The target is a DHHA1 domain-containing protein from a Flavobacteriales bacterium.

Target sequence, possibly a single domain of the protein: MNYGLSVKGVRLAAFFMERPDRVKISMRSKGLLPVDRFLSAHFDGGGHANAAGGQSTAPLPEVVARFMELLPSFIAAHPE

Starting nanobody, numbered sequentially along the chain: EVQLVESGGGLVQAGGSLRLSCVASGITLSSNGLAWYRQPPGNERDWVATILRSYTKQADSVKGRFTVSRDNAKNTLYLQMNSLEPEDTATYYCWDFNENIWGQGTLVTVSS

Predicted complex (target, then binder):
Amino acid sequence: MNYGLSVKGVRLAAFFMERPDRVKISMRSKGLLPVDRFLSAHFDGGGHANAAGGQSTAPLPEVVARFMELLPSFIAAHPE
Amino acid sequence: EVQLVESGGGLVQAGGSLRLSCVASGITLSSNGLAWYRQPPGNERDWVATILRSYTKQADSVKGRFTVSRDNAKNTLYLQMNSLEPEDTATYYCWDFNENIWGQGTLVTVSS
């Protein structure tokens, strides 16, 4: 199952894709919002500053809830 | 215009209960990722609970005490808060992740 999340005003999109053994995360951003650092710090991920992937073995609702928990602080640390 | 308006906050003694409401206008909440956050005085906003369609999850600090729910007919998100403790004192915000909108907040004060 897939779940998409766009954050207006920040130019950020995230997509969560259920797999048999994990949840995969894809993030894209514009501007100075280094989504690769967010995913590498919290979701076993990496990539490019504006296009990155991550993953977690937790169930989808837990992955999205943790993502939502961490996102406001990340956005606040990268204004503009 | 899309708006979220929280209500239901107030002063309550420890051990008490409150039910917070977040009424949406200009959007339909039924398919959106929604959350409650709280901001204790002088601190950052902390995640409290999330609802995604039928899925719910609460922060460990409130698990078993707080329940998030949604009434699609009323376009309203709820937070039922039981067994309140002084550390639950905060301004509570609802957040629609898809629209990236926060409500104005409703203050909950829990006295010992």
């Amino acid at each position: 199952m897939n779940y998409g999340l766009s954050v207006k005003g920040v130019r950020l999109a995230a997509f969560f894709m259920e797999r048999p053994d994990r949840v995969k995360i894809s993030m894209r951003s514009k501007g100075l919002l280094p989504v690769d650092r967010f995913l590498s710090a919290h979701f076993d991920g990496g990539g490019h500053a504006n296009a990155a992937g991550g993953q977690s073995t937790a169930p989808l609702p837990e992955v999205v809830a943790r993502f939502m928990e961490l996102l406001p602080s990340f956005i606040a640390a990268h204004p503009e | 215009e899309v708006q979220l308006v929280e209500s239901g906050g107030g002063l309550v003694q420890a051990g008490g209960s409150l039910r917070l409401s977040c009424v949406a206008s200009g959007i339909t909440l039924s398919s959106n990722g929604l959350a409650w956050y709280r901001q204790p005085p002088g601190n950052e906003r902390d995640w409290v609970a999330t609802i995604l369609r039928s899925y719910t999850k609460q922060a460990d600090s409130v698990k078993g005490r707080f329940t998030v729910s949604r009434d699609n007919a009323k376009n309203t998100l709820y937070l039922q808060m039981n067994s309140l403790e002084p550390e639950d004192t905060a301004t509570y915000y609802c957040w629609d992740f898809n629209e990236n909108i926060w409500g104005q907040g409703t203050l909950v004060t829990v006295s010992s």

All structures and binding changes described here are computational predictions, and none has been checked by experiment.

## Design 1: Phe97→Tyr

Substituting Phe97→Tyr in the binder's CDR3 is expected to reduce affinity. The original phenylalanine rests against target Leu5 and Met68, both hydrophobic. Tyrosine adds a hydroxyl that may be hard to accommodate there, but the variant cannot be placed reliably on the target, so this remains an inference. The starting sequence stays as the parent sequence, on which the next design is built.

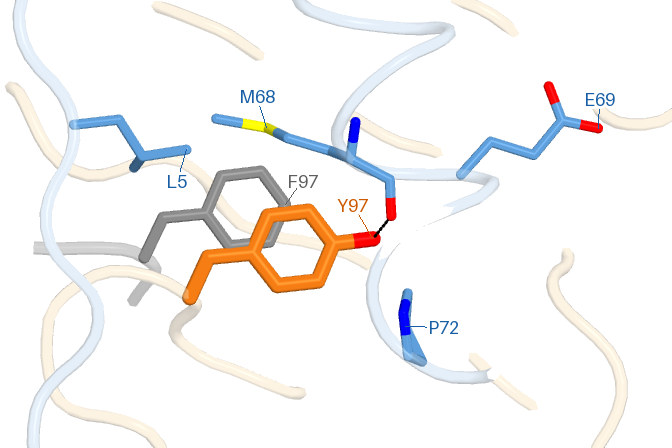
Phe97→Tyr near target Leu5, Met68, Glu69 and Pro72, with the old side chain in gray, the new one in orange and target residues in blue. Dashes in these pictures mark polar contacts in a single prediction; the text goes by what most predictions agree on, which may be fewer bonds.

## Design 2: Gly33→Ala

With Gly33→Ala in CDR1, predicted affinity rises sharply. Glycine makes a backbone hydrogen bond to target Tyr3, whereas alanine lays its methyl group against target Met68, probably filling a small hydrophobic gap.

CDR3 adjusts too: binder Phe97 picks up target Val7 as binder Asn100 lets go of it, and binder Asn98 forms a backbone-to-backbone hydrogen bond with target Lys8. Ala33 is carried forward in the parent sequence.

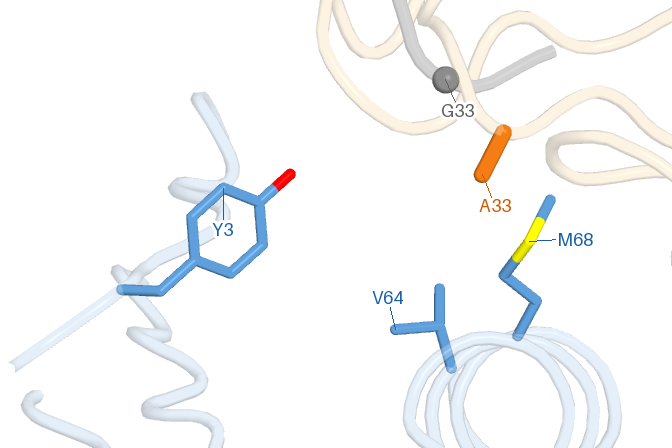
Gly33→Ala beside target Tyr3, Val64 and Met68.

## Design 3: Phe97→Tyr

On the Ala33 background, Phe97→Tyr makes the modelled interaction much weaker. Phenylalanine here sits among target Val7, Phe16, Val64, Phe67 and Met68, a hydrophobic pocket between the strands and the helix. Tyrosine loses Phe16 and Val64, and binder Trp95 loses target Pro72. Burying a hydroxyl without a hydrogen-bond partner is costly, which may explain why the ring fits less well. Phe97 stays.

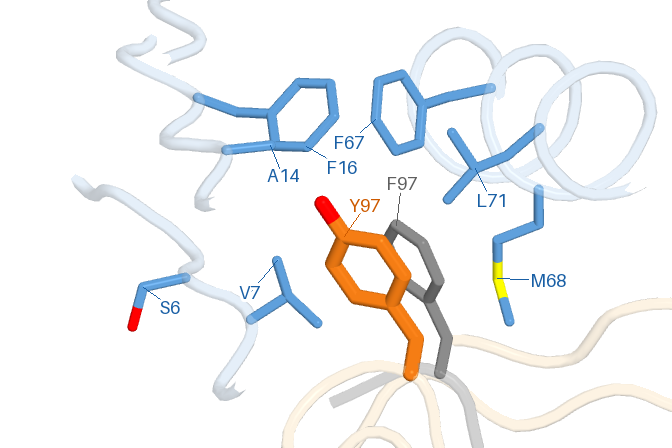
Phe97→Tyr among target Val7, Phe16, Phe67 and Met68.

## Design 4: Leu52→Phe

The CDR2 substitution Leu52→Phe is expected to enhance affinity substantially. Leucine touches Pro61 and Val64 on the target helix, and phenylalanine keeps both while also reaching Leu60. The broader ring seems to cover this nonpolar patch more completely.

The gain comes even though target Lys8 loses its backbone hydrogen bond with binder Asn98 and its salt bridge with binder Glu99. The parent sequence now carries Gly33→Ala/Leu52→Phe.

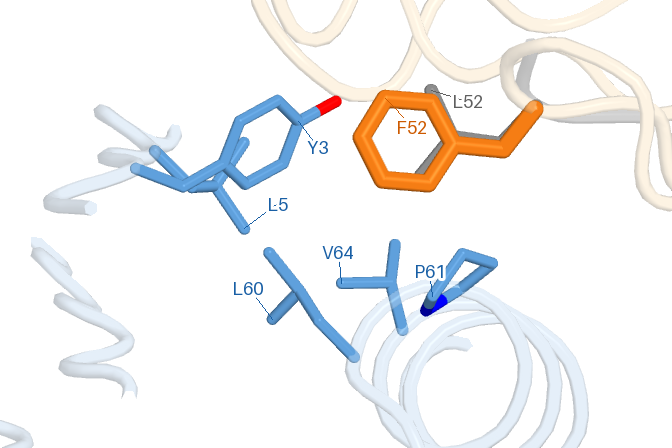
Leu52→Phe next to target Leu60, Pro61 and Val64.

## Design 5: Phe97→Tyr

With Ala33 and Phe52 both in place, Phe97→Tyr underperforms badly in silico. In the parent sequence, Phe97 is surrounded by target Leu5, Phe16, Val64, Phe67 and Met68. The tyrosine variant has no dependable binding geometry to compare with that. Still, the same direction of change on each background suggests that the pocket disfavors the hydroxyl itself.

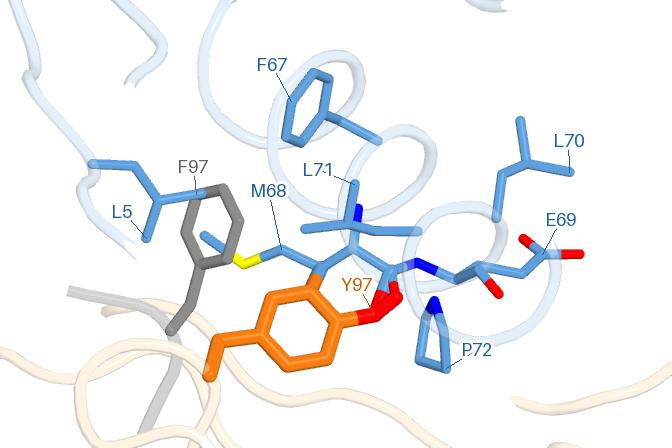
Phe97→Tyr near target Leu5, Phe67, Met68 and Leu71.

## Design 6: Arg53→Asn

Predicted affinity falls steeply with Arg53→Asn in CDR2. Arginine only grazes target Leu60 and Pro61, and asparagine only grazes target Tyr3, so the direct contacts explain little.

Elsewhere, binder Tyr55 loses target Glu62 and Ala65, and binder Tyr37 loses target Pro72. New contacts appear, from binder Lys57 to target Ala65, Phe97 to target Leu71 and Asn98 to target Lys8, but evidently do not compensate. Arg53 may help position its loop, and it is retained.

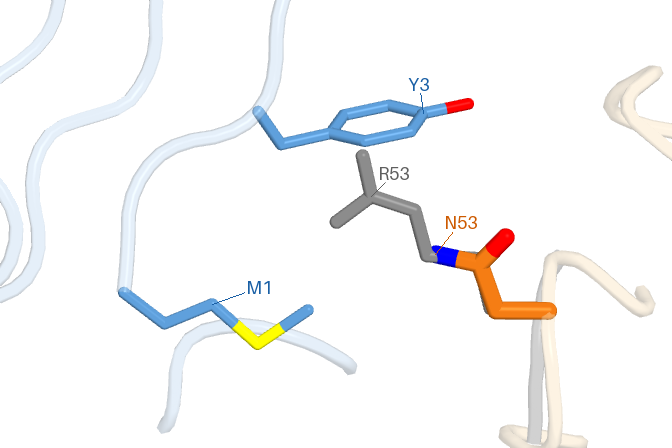
Arg53→Asn near target Met1 and Tyr3, with the old binder laid onto the new pose.

## Design 7: Asn98→Ala

Asn98→Ala in CDR3 greatly weakens the modelled interaction. Asparagine merely brushes Leu5 and Ser6 on the target strand. With alanine, the backbone hydrogen bond to target Lys8 returns, as does the salt bridge from binder Glu99. These added contacts do not account for the decline. Asparagine may instead support a favorable loop shape, and the parent sequence keeps it.

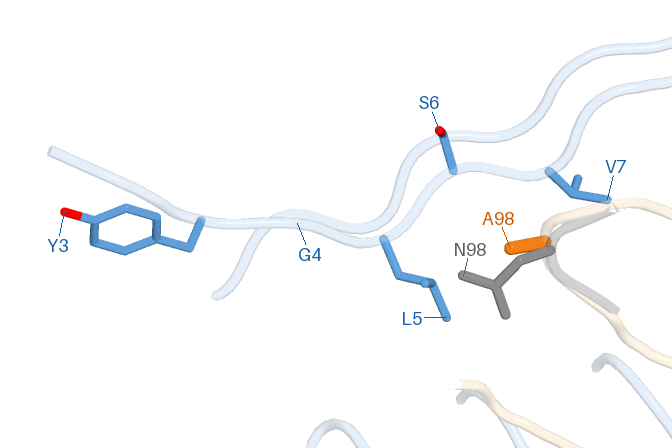
Asn98→Ala alongside target Leu5, Ser6 and Val7.

## Design 8: Ala33→Leu

Enlarging the CDR1 side chain with Ala33→Leu lowers predicted affinity. Alanine touches only target Met68, while leucine also reaches Val7 and Phe67, but the nanobody settles into a different position.

Binder Trp47 and Lys57 gain target Ala65, and Phe52 gains target Leu5. In exchange, binder Tyr37 loses its hydrogen bond to the target Glu69 backbone, Thr50 loses target Ala65 and Tyr55 loses target Glu62. Leucine probably needs more room than the parent arrangement offers, so Ala33 stays.

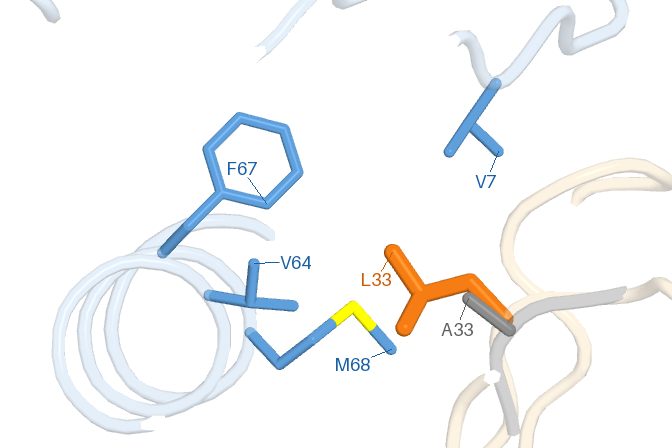
Ala33→Leu among target Val7, Val64, Phe67 and Met68, with the old binder laid onto the new pose.

## Design 9: Trp95→Ala

Trp95→Ala in CDR3 is expected to reduce affinity severely. The large indole ring lies against target Met68 and Pro72, whereas alanine makes no lasting contact with the target. The effect spreads: binder Tyr37 loses its bond to the target Glu69 backbone, and binder Phe97 loses target Phe16 and Val64. Tryptophan appears both to cover the helix and to brace its neighbors, and it is kept.

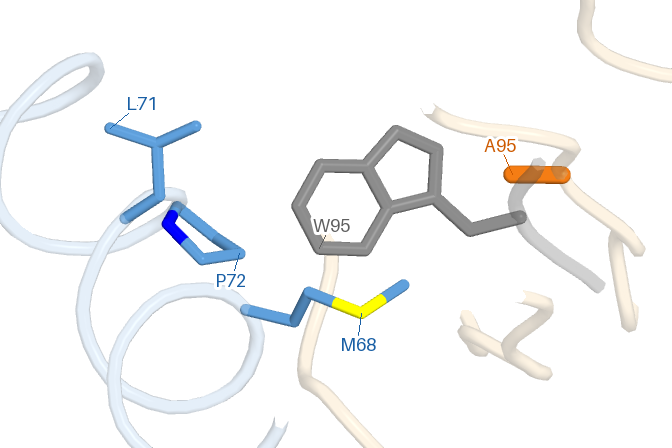
Trp95→Ala facing target Met68, Leu71 and Pro72.

## Design 10: Asn100→Arg

After Asn100→Arg in CDR3, the modelled interaction is far weaker. In the parent sequence, asparagine lies against target Val7. A long, positive side chain might crowd this spot or be repelled by neighboring target Lys8, but the variant's placement is too uncertain to tell. The substitution is dropped.

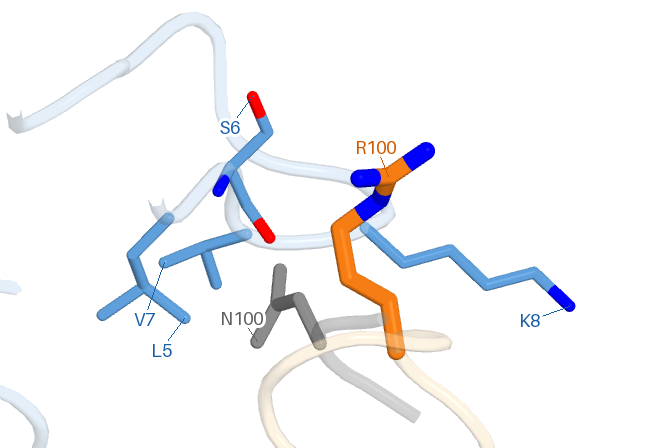
Asn100→Arg near target Leu5, Ser6, Val7 and Lys8.

## Design 11: Ser31→Phe

Ser31→Phe in CDR1 leaves predicted affinity essentially unchanged. Neither serine nor phenylalanine holds a consistent contact with the target. A hydrophobic ring presumably helps only when it has a surface to lie against, and this position offers none. The parent sequence keeps Ser31.

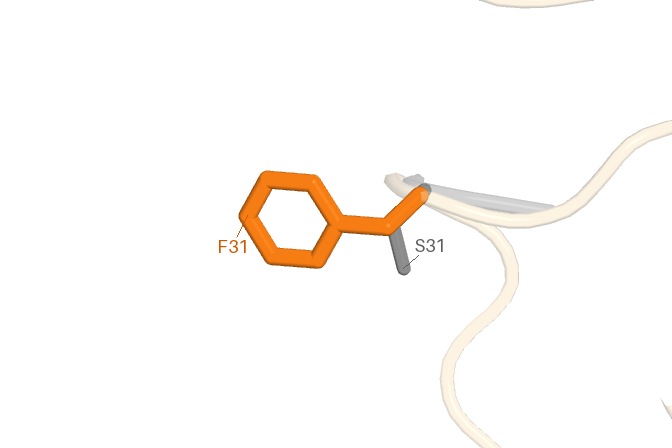
Ser31→Phe, with no target residue close enough to be drawn.

## Design 12: Tyr55→Arg

The CDR2 substitution Tyr55→Arg sends predicted affinity down sharply. Tyrosine lies across Pro61, Glu62 and Ala65 on the target helix. Arginine could in principle pair with Glu62, but no trustworthy bound arrangement emerges to support that. Losing the flat aromatic surface is a plausible cause, and Tyr55 remains.

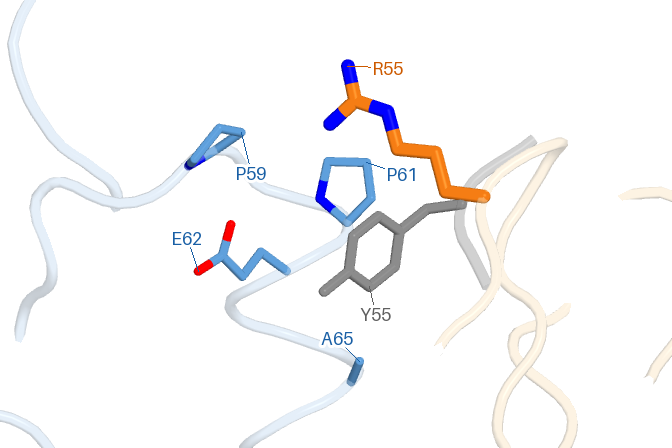
Tyr55→Arg near target Pro61, Glu62 and Ala65, with the variant laid onto the earlier design's pose.

## Design 13: Phe97→Ile

Phe97→Ile underperforms the parent sequence by a wide margin in silico. Isoleucine keeps target Leu5, Phe67 and Met68 and adds Val7 and Leu71, but gives up Phe16 and Val64. The links from binder Asn98 and Glu99 to target Lys8 also reappear.

Isoleucine is nonpolar, so hydrophobicity alone seems insufficient. Together with the tyrosine results, this suggests that the pocket prefers the shape of a plain phenyl ring. Phe97 is retained.

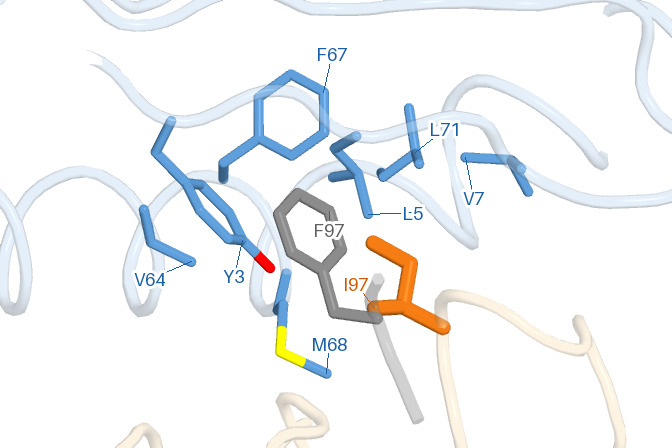
Phe97→Ile among target Leu5, Val7, Val64, Phe67, Met68 and Leu71.

## Design 14: Glu99→Ser

With Glu99→Ser in CDR3, the modelled interaction holds about level. Glutamate forms a salt bridge with target Lys8 in some other designs, but it has no persistent target partner in the parent sequence, and neither does serine. The charge therefore appears dispensable here. With nothing gained, the parent sequence keeps Glu99.

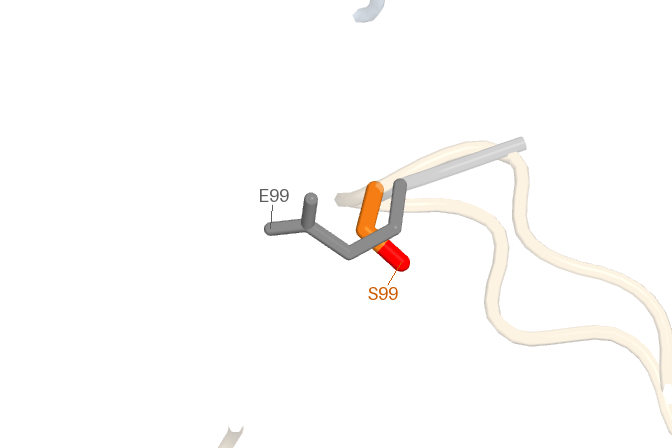
Glu99→Ser, with no target residue within drawing range.

## Design 15: Tyr55→Lys

Tyr55→Lys is expected to reduce affinity considerably. Lysine keeps only target Pro61, losing the contacts that tyrosine makes with Glu62 and Ala65. Binder Lys57 picks up target Ala65 and binder Glu99 pairs with target Lys8, apparently without making up the difference. As with arginine, a flexible positive side chain seems a poor replacement for the ring, even beside a target glutamate. Tyr55 stays.

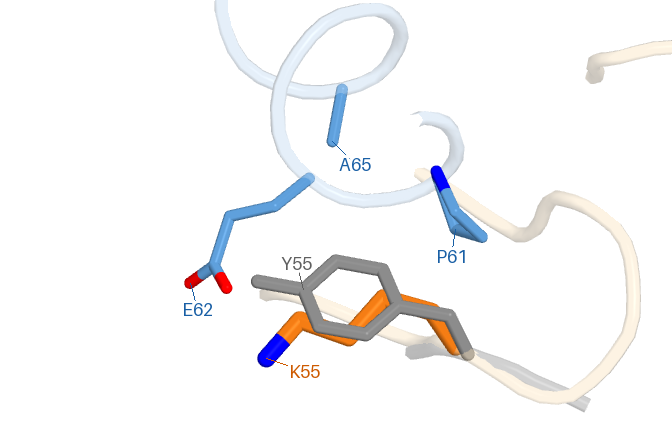
Tyr55→Lys against target Pro61, Glu62 and Ala65.

## Design 16: Asn98→His

Asn98→His produces a large fall in predicted affinity. Like alanine, histidine trades light contact with target Leu5 and Ser6 for a backbone hydrogen bond to target Lys8, and the salt bridge from binder Glu99 returns. Meanwhile, binder Phe97 exchanges target Phe16 and Val64 for Leu71, and binder Trp102 loses target Pro72.

Both a smaller and a larger replacement are disfavored, which fits a role for Asn98 in shaping CDR3. It remains in place.

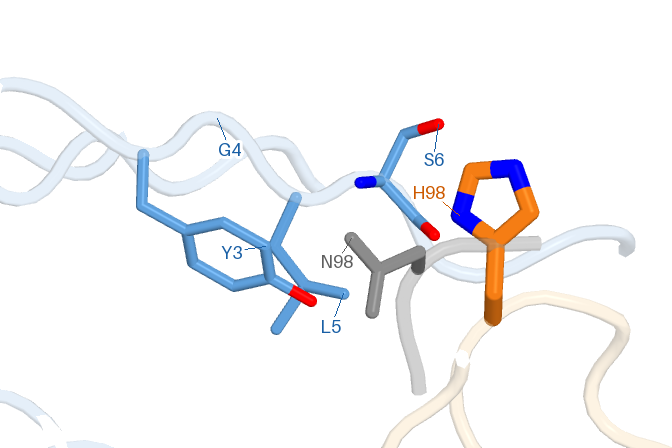
Asn98→His alongside target Tyr3, Gly4, Leu5 and Ser6.

## Design 17: Thr50→Gly

The modelled interaction gets much weaker with Thr50→Gly in CDR2. Threonine fits against target Ala65 and Met68, while glycine is left with only a faint contact to Met68. Binder Phe97 also swaps target Phe16 for Leu71, and binder Glu99 pairs with target Lys8. Removing the side chain probably leaves a cavity and makes the backbone more flexible, so Thr50 is kept.

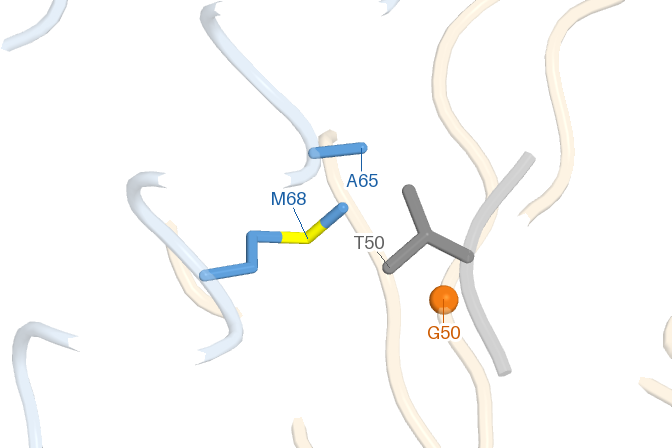
Thr50→Gly opposite target Ala65 and Met68.

## Design 18: Ala33→Phe

In silico, Ala33→Phe strongly underperforms. The ring gives up alanine's contact with target Met68 and meets Leu5, Pro61 and Val64 instead, as the whole nanobody moves. Binder Ala35 and Trp47 gain target Met68, but Phe52 loses target Val64, Trp95 loses target Pro72, and Tyr37 loses its bond to the target Glu69 backbone.

Considered with glycine and leucine, this points to a space that suits a methyl group and little more. Ala33 stays.

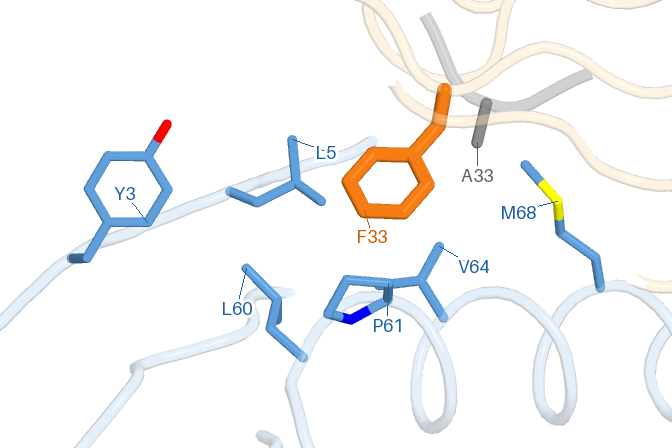
Ala33→Phe near target Leu5, Pro61, Val64 and Met68, with Tyr3 and Leu60 also drawn.

## Design 19: Phe52→His

With Phe52→His, predicted affinity drops substantially. Histidine keeps target Leu60, Pro61 and Val64, and it also touches and hydrogen-bonds to target Tyr3. Farther away, however, binder Trp95 and Trp102 both lose target Pro72, and binder Tyr37 loses its bond to the target Glu69 backbone.

The patch seems to prefer a ring that is both large and nonpolar, since leucine and histidine each fare worse than phenylalanine. Phe52 is retained.

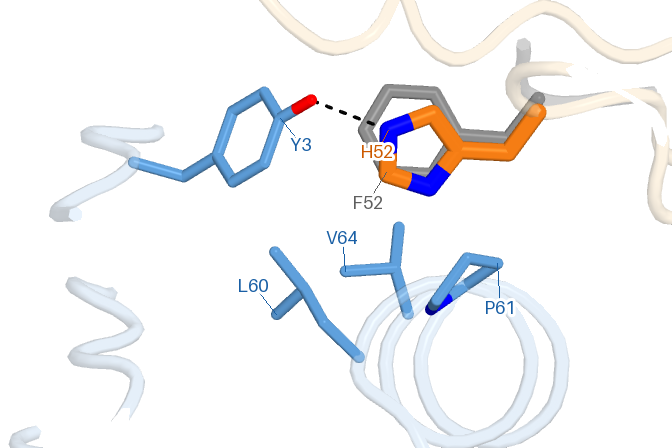
Phe52→His beside target Tyr3, Leu60, Pro61 and Val64.

## The resulting nanobody

The best sequence overall is design 4, carrying Gly33→Ala/Leu52→Phe. It is expected to bind much more strongly than the starting nanobody, though its modelled interface carries only moderate confidence.

Final sequence: EVQLVESGGGLVQAGGSLRLSCVASGITLSSNALAWYRQPPGNERDWVATIFRSYTKQADSVKGRFTVSRDNAKNTLYLQMNSLEPEDTATYYCWDFNENIWGQGTLVTVSS

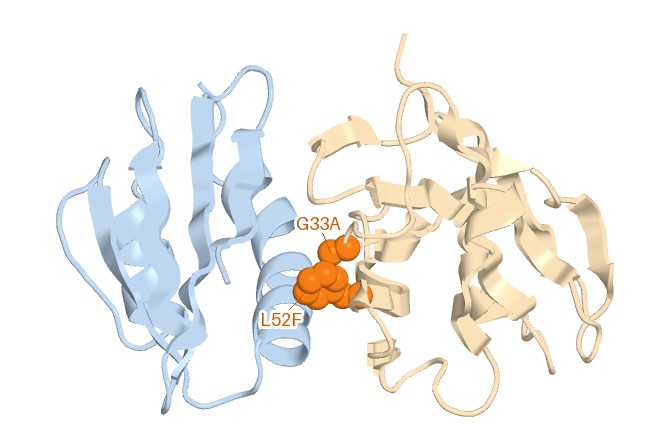
The whole final complex, with the target in pale blue, the binder in pale orange and the side chains that differ from the start as orange spheres.

## What this target wants from a binder

The predictions favor close, largely hydrophobic coverage of the target helix from Leu60 to Pro72 and of the adjacent strands. At the center, binder position 97 does best as phenylalanine, in the pocket formed by target Leu5, Phe16, Val64, Phe67 and Met68. Around target Met68, the favored binder residues are a small alanine at 33, a compact threonine at 50 and a broad tryptophan at 95.

At the start of the helix, the models prefer binder Phe52 over target Leu60, Pro61 and Val64, and binder Tyr55 over target Pro61, Glu62 and Ala65. Toward the other end, binder Tyr37 hydrogen-bonds to the backbone of target Met68 and Glu69 and joins binder Trp102 against target Pro72, while binder Trp47 and Lys57 engage target Glu69. These last positions are not varied, so their importance is inferred from contacts alone.

Binder Arg53, Asn98 and Asn100 are worth keeping despite their modest contacts, whereas positions 31 and 99 tolerate the substitutions tried. The predictions argue against bulk at 33, a polar ring at 52, tyrosine or isoleucine at 97, positive charge at 55 or 100, and stripping the side chain from 50 or 95. They also give little reason to pursue polar bonds to target Tyr3 or Lys8 at the expense of the fit along the helix.